Substitutions in a minibinder against FliS

The target was the flagellar secretion chaperone FliS from Paenibacillaceae.

Target sequence: MIQSQPNKYLENSIQTASPAQLLVMLCDGGIRFCKLAIDDIRKNDLGAAHEHIFKAQDIVSEFVITLDQTAPIANDLLRIYDYMIYRLIHANTKKDIEALEEVMGFLKELKETWVQAAKLISAQRSGVPNG

Starting binder sequence: EEEEEEGLSPEERELRREARELREEVESSPDPEEALRQVERDADDDADWKRFILVVRDLLRGGDGLAELELEAFRALRARRR

The predicted pose of the binder on its target:
Amino acid sequence: MIQSQPNKYLENSIQTASPAQLLVMLCDGGIRFCKLAIDDIRKNDLGAAHEHIFKAQDIVSEFVITLDQTAPIANDLLRIYDYMIYRLIHANTKKDIEALEEVMGFLKELKETWVQAAKLISAQRSGVPNG
Amino acid sequence: EEEEEEGLSPEERELRREARELREEVESSPDPEEALRQVERDADDDADWKRFILVVRDLLRGGDGLAELELEAFRALRARRR
Repeated sequence: MIQSQPNKYLENSIQTASPAQLLVMLCDGGIRFCKLAIDDIRKNDLGAAHEHIFKAQDIVSEFVITLDQTAPIANDLLRIYDYMIYRLIHANTKKDIEALEEVMGFLKELKETWVQAAKLISAQRSGVPNG
Repeated sequence: EEEEEEGLSPEERELRREARELREEVESSPDPEEALRQVERDADDDADWKRFILVVRDLLRGGDGLAELELEAFRALRARRR
């Protein structure tokens, strides 16, 4: 019927295989778990809150674990991730909704940043000019 | 015996084996991104979640360009903080 060979395969491979798409998927998950944890705290289901906050911690830990520490800016990103983990631990200990909202804000900002960075890199590669 | 799995607990070895199988299923899917999202949505217990995380870790580590992406992302974050 329709030719979807190069466009669909290339776009799906880039989205699935690209670091940006994977990091965006983790950000979406982290935001979702923070939202769930806020709801859990509001309805006083602290066991569920603990579980959801821990999954958000797992996600931010993946940012740390996969951070290329040979990158020139690895320490700067690590400081951001460490702060997020610190706030998630605080949120779990104190059942602090404001800490969860702060982490959600960082995850949303990171998500947008991964998308922007990927577009800039893609534009540089497809910009083909030798300049 | 020289493989890094030697020092893992039996439970951790099983999770890694299952994650490799899951990664193969995701990669062989007609739509790998959708398959991976479905794995996340279906994760119910701790083992399901850990397998999902391990698949994502493997894909991130196997891809080129992570360091370049991280550099550009940091630059973008600094620009917003001016």

All structures and outcomes described here were predicted by computation, and none came from an assay.

1. D44Q/F74H/R80Y was applied to the starting binder, the first baseline. Binder Asp44 had no stable target contact, Phe74 lay against target Ile73 and Asp76, and Arg80 bonded to target Glu112 and the Glu109 backbone. The change seemed to hurt predicted binding. His74 added a hydrogen bond to target Asp76, but Tyr80 merely rested on Glu109, possibly a poor exchange for a positive charge beside acidic residues.

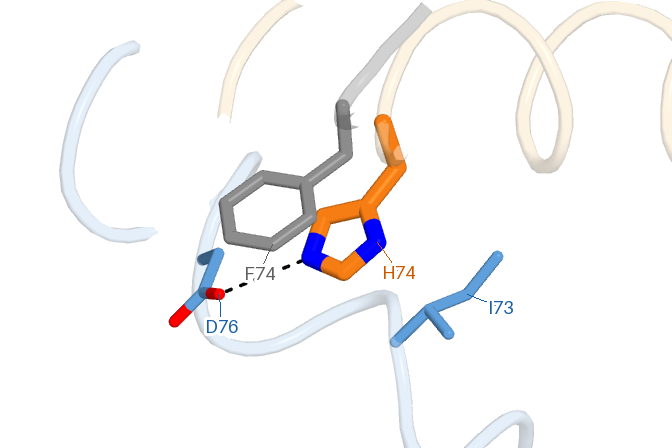
F74H beside target Ile73 and Asp76, with the old side chain gray, the new one orange and target residues blue. Each close-up shows one of several predicted models, with close polar atoms joined by dashes; the description keeps to bonds found in a majority of the models.

2. D44P/L69I altered the same loop position and binder Leu69, which sat among target Pro19, Ala20, Trp114, Ala117, Ala118 and Ile121. Swapped into the baseline, the pair greatly impaired predicted binding. Ile69 no longer reached either Ala117 or Ala118, suggesting that this hydrophobic pocket was sensitive to shape, although Pro44 may also have strained the loop.

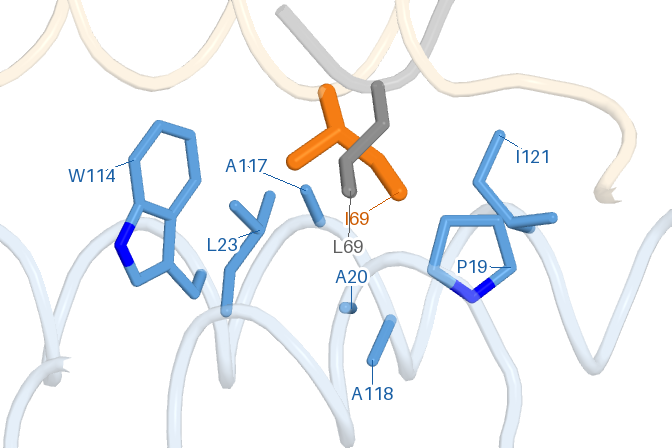
L69I among target Pro19, Ala20, Trp114, Ala117, Ala118 and Ile121.

3. L36A/R57N/L59Q replaced binder Leu36, which touched target Met25; Arg57, which lay along Ile65 and formed a salt bridge with Glu62; and Leu59, which touched Leu22. The binder ended up much weaker in the prediction. No reliable complex emerged, plausibly because hydrophobic surface and a charge pair were removed together.

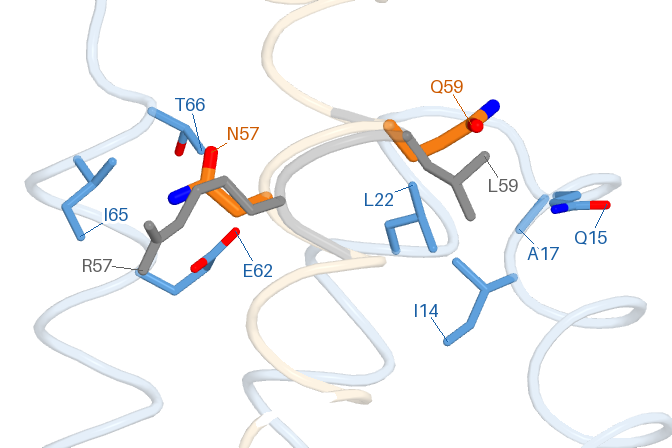
R57N and L59Q near target Leu22, Glu62 and Ile65.

4. R57Y/E70Y/F74L changed binder Arg57 and Phe74 along with Glu70, which lay against target Leu67, Leu77 and Trp114 and hydrogen-bonded to the Asp68 backbone. The change appeared to hurt modelled binding severely. The binder could not be placed with confidence, so the cause was uncertain, though tyrosine could reproduce neither original charge.

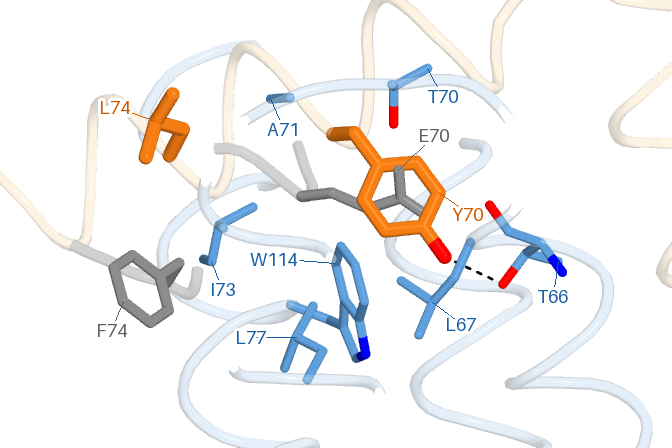
E70Y and F74L near target Leu67, Ile73, Leu77 and Trp114.

5. R37Y/E70R replaced binder Arg37, which lay on target Met25, and reversed the charge of Glu70. In the baseline, these substitutions impaired predicted binding. Tyr37 only grazed Met25. Arg70 bonded to the backbone of target Thr66 instead of Asp68 and lost target Leu77. A carboxylate, which can accept hydrogen bonds from backbone amides, may have suited this loop better.

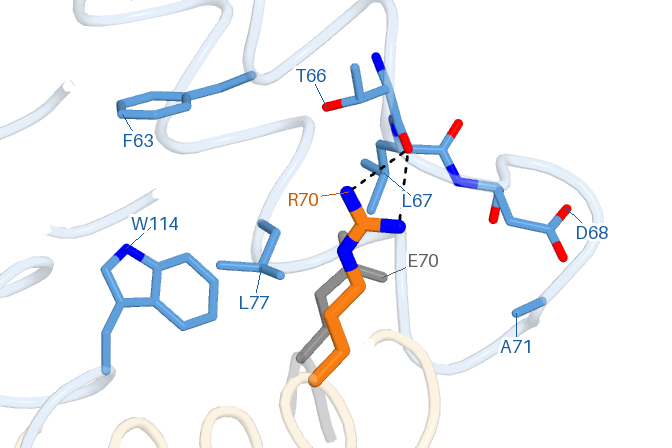
E70R near target Thr66, Leu67, Asp68, Leu77 and Trp114.

6. E33V/D44G/A76I changed binder Asp44 and two marginal residues: Glu33, which brushed target Gln21 and Met25, and Ala76, which brushed Thr113. The binder came out stronger in the prediction and became the baseline. Val33 settled on target Ala17 and Gln21, and Ile76 on Thr113, Gln116, Ala117 and Leu120, while Gly44 stayed off the target. Branched hydrophobic side chains probably buried underused surface, though their separate contributions were unresolved.

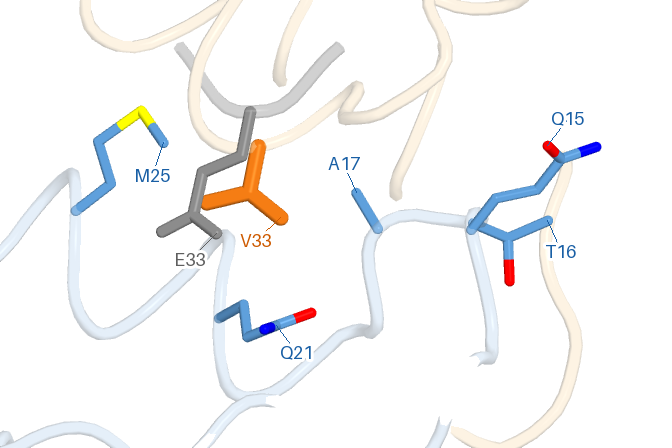
E33V beside target Ala17, Gln21 and Met25.

7. L36N/L60V/E68D altered binder Leu36, on target Met25; Leu60, against Pro19, Leu22, Leu23 and Thr66; and Glu68, on Ile121. The change seemed highly damaging to predicted binding. No dependable binding geometry was found. Polar Asn36 probably matched methionine poorly, and the shorter Val60 and Asp68 may have fallen short of their partners.

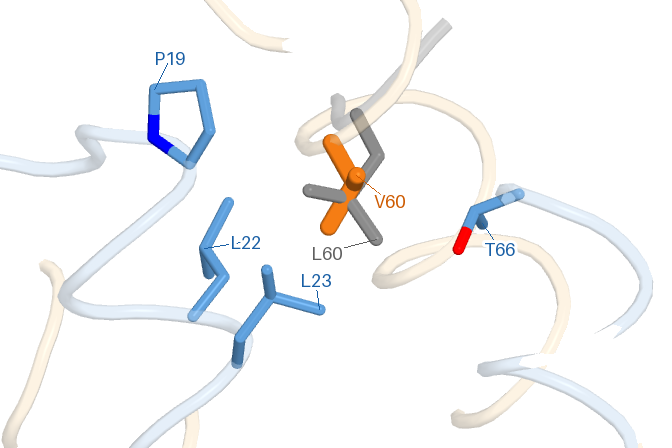
L60V near target Pro19, Leu22, Leu23 and Thr66.

8. E70K/E72K reversed the charges of binder Glu70, at the target loop bearing Leu67 and Asp68, and Glu72, which lay on target Ala117, Leu120 and Ile121. Introduced into the baseline, the pair reduced predicted affinity. Lys72 gave up Leu120 but gained a hydrogen bond to target Gln124. Lys70 retained only Leu67, and losing its backbone bond and the packing on Trp114 may have outweighed that gain.

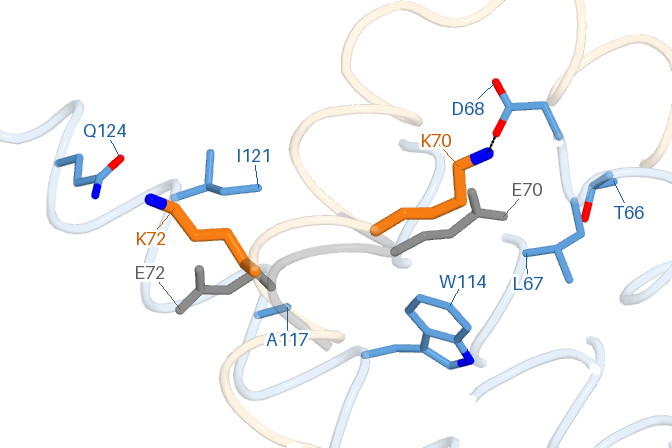
E70K and E72K near target Leu67, Asp68, Trp114, Ala117, Ile121 and Gln124.

9. I53P/R57K/G65R replaced binder Ile53 and Arg57, both against target Glu62, and loop residue Gly65, which skimmed Pro19. The resulting binder was predicted to be far weaker. Its placement was too uncertain to assign contacts. Lysine preserved the charge at 57, but proline probably disrupted the third helix, and the loop may have needed glycine's flexibility.

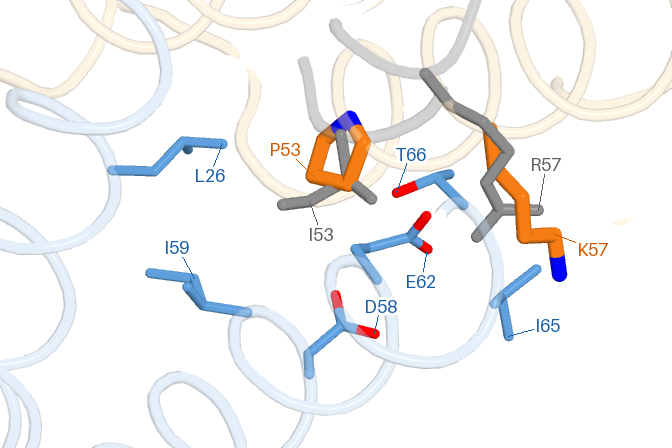
R57K and I53P near target Asp58, Ile59, Glu62 and Ile65.

10. L59Y/L60N/L77T changed binder Leu59 and Leu60, which shared target Leu22, and binder Leu77, which covered target Glu109 and Thr113. The change appeared to hurt predicted binding badly. Tyr59 kept Leu22 and added target Ala17, but Asn60 and Thr77 made only glancing contacts. Small polar side chains probably left both patches poorly covered.

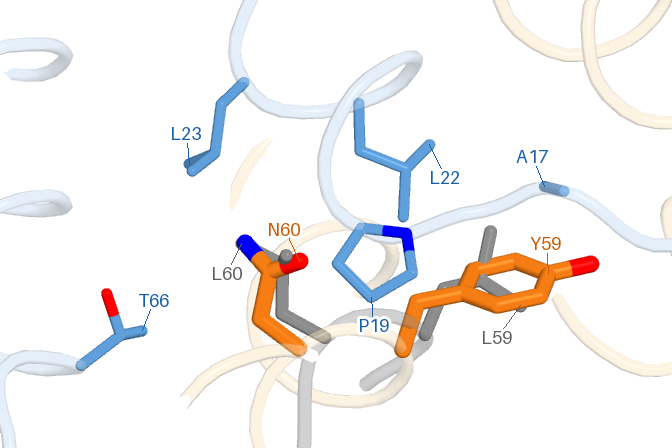
L60N and L59Y near target Ala17, Pro19, Leu22, Leu23 and Thr66.

11. G63A/F74A replaced binder Gly63, a loop residue without a stable target contact, and Phe74, on target Ile73 and Asp76. Swapped into the baseline, the pair boosted predicted binding and was carried forward. Ala63 met target Pro19, and Ala74 touched target Ile73 and Leu77. Binder Arg75 and Arg78 also reached Ile73, although some packing elsewhere was lost. Removing the ring may have let the fourth helix sit closer, but the new loop contact could equally have helped.

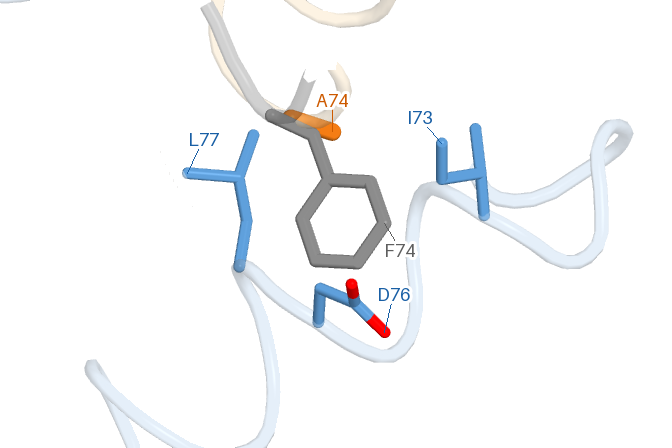
F74A beside target Ile73, Asp76 and Leu77.

12. L69H/E70Q altered binder Leu69, in the pocket beside target Trp114, and Glu70, still bonded to the target Asp68 backbone. The binder ended up weaker in the model. His69 lost Trp114 and Ala117. Gln70 exchanged its original bond for hydrogen bonds to target Thr66, Tyr81 and the Phe63 backbone. These apparently did not compensate, perhaps because polar histidine fitted the pocket poorly.

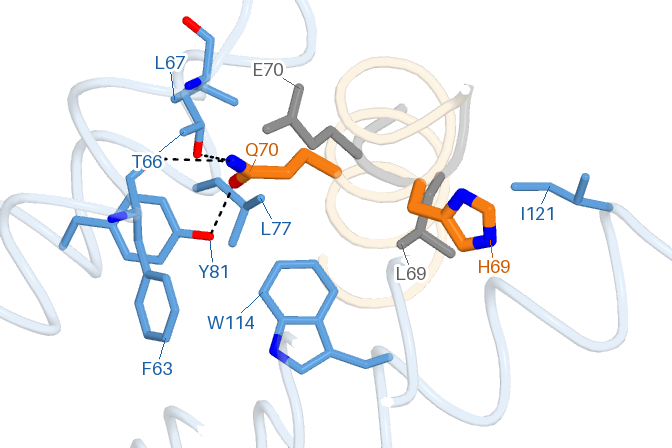
L69H and E70Q near target Phe63, Thr66, Tyr81, Trp114 and Ile121.

13. P32K/L71T/L77G changed binder Pro32, lightly touching target Gln15 to Ala17; Leu71, lightly touching Ala71 and Ile73; and Leu77, on Glu109 and Thr113. The change seemed to hurt computed binding. Lys32 and Thr71 remained peripheral, whereas Gly77 lost contact and the salt bridge from binder Arg81 to target Glu109 disappeared. Glycine probably both uncovered this patch and loosened the helix.

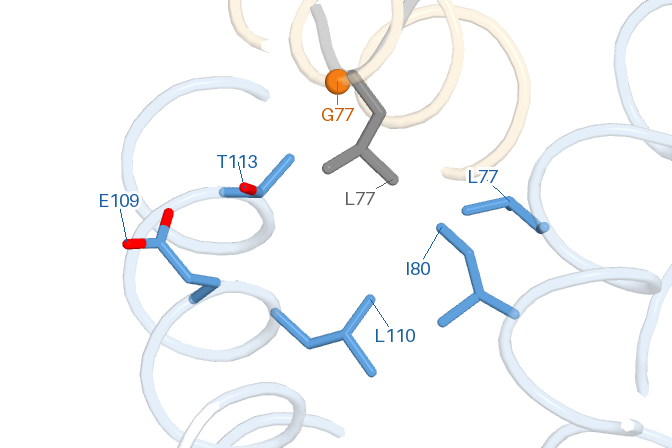
L77G near target Ile80, Glu109, Leu110 and Thr113.

14. V33F/E70Y/R80N replaced binder Val33, on target Ala17, Gln21 and Met25; Glu70, at the target loop; and Arg80, now bonded to target Glu109, Thr113 and Gln116. Added to the baseline, the set impaired predicted binding. Phe33 kept the same partners. Tyr70 gained Trp114 but lacked the backbone bond, and Asn80 no longer engaged the target, so lost polar interactions were the likely cost.

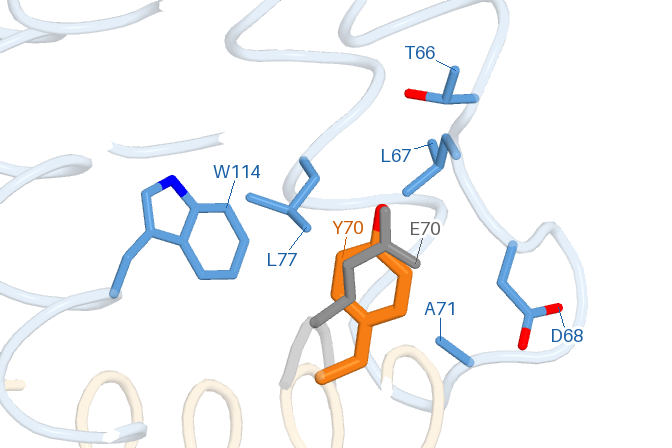
E70Y near target Leu67, Asp68, Leu77 and Trp114.

15. L36M/R75V changed binder Leu36, on target Met25, and Arg75, on target Ile73. The binder emerged weaker in the prediction. Both new side chains kept those partners and only scattered packing shifted elsewhere, so the contacts did not explain the decline.

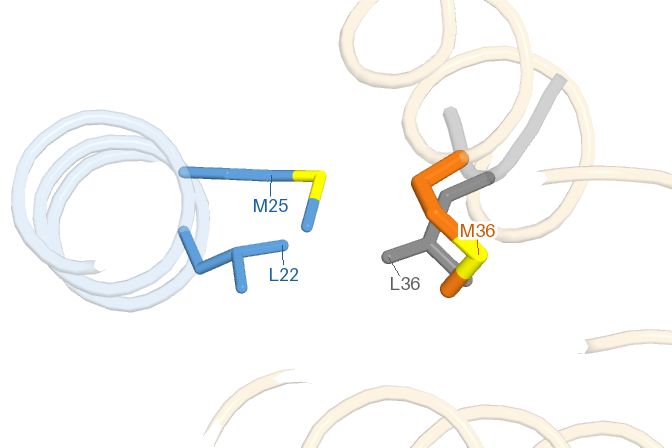
L36M beside target Leu22 and Met25.

16. W49V/L60I/E72A replaced binder Trp49, which lay against target Phe33, Lys55 and Ile59 and hydrogen-bonded to Asp58; Leu60, on Leu22, Leu23 and Thr66; and Glu72, on Ala117, Leu120 and Ile121. The change appeared to help predicted binding and was retained. Val49 lost Asp58, Ile60 kept only Leu22, and Ala72 lost Leu120. However, binder Glu40 now packed on target Gly29, and backbone hydrogen bonds linked binder Glu40 and Ala43 with target Arg32. Smaller side chains may have allowed a closer approach, though none was tested alone.

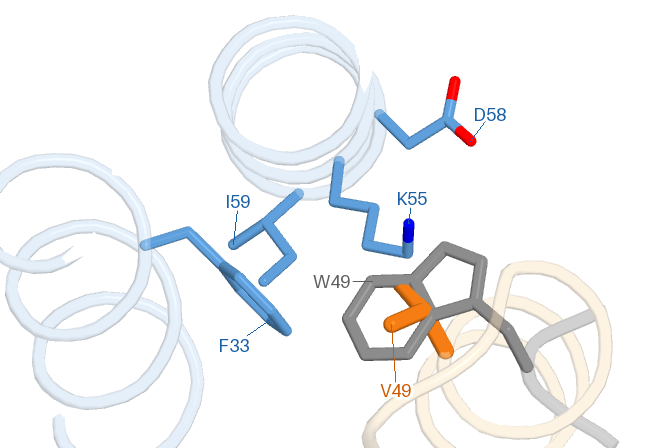
W49V beside target Phe33, Lys55, Asp58 and Ile59.

Design 16 was the best overall. It combined E33V/D44G/A76I, G63A/F74A and W49V/L60I/E72A, had a confidently modelled interface, and was predicted to bind far better than the starting binder.

Final binder sequence: EEEEEEGLSPEERELRREARELREEVESSPDPVEALRQVERDAGDDADVKRFILVVRDLIRGADGLAELELAAARILRARRR

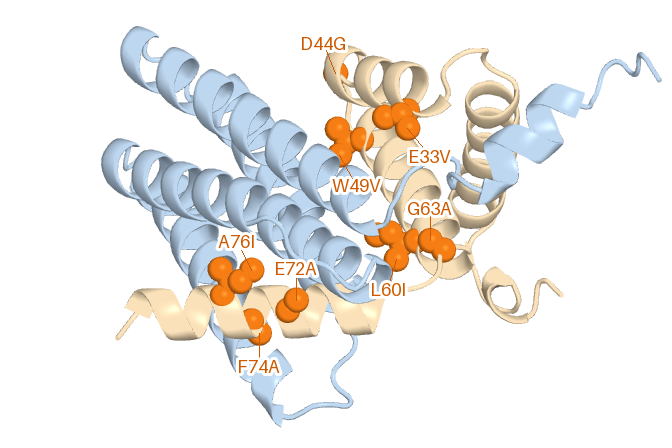
The final complex, with the target pale blue, the binder pale orange and side chains that differ from the start shown as orange spheres.

The predictions favored hydrophobic coverage of two target regions, with the caveat that every design changed several positions at once. The surface around target Leu22, Met25 and Leu26 was covered by binder Leu36, Phe52, Val56, Leu59 and Ile60, with Val33 at its edge. The helix bearing target Thr113 to Ile121 took binder Leu69 in its pocket, flanked by Ile76 and Leu77. Compact side chains were favored at binder 49, 63, 72 and 74.

Among polar residues, the predictions favored binder Glu70 against the target Asp68 backbone, Arg57 opposite target Glu62 and Arg80 near target Glu109, while binder Glu40 stayed paired with target Arg32. Every design that replaced Arg57, Leu69, Glu70 or Arg80 fared worse. The predictions also disfavored designs with small polar residues at binder 36, 59, 60 or 77, or with proline or glycine introduced into the contacting helices.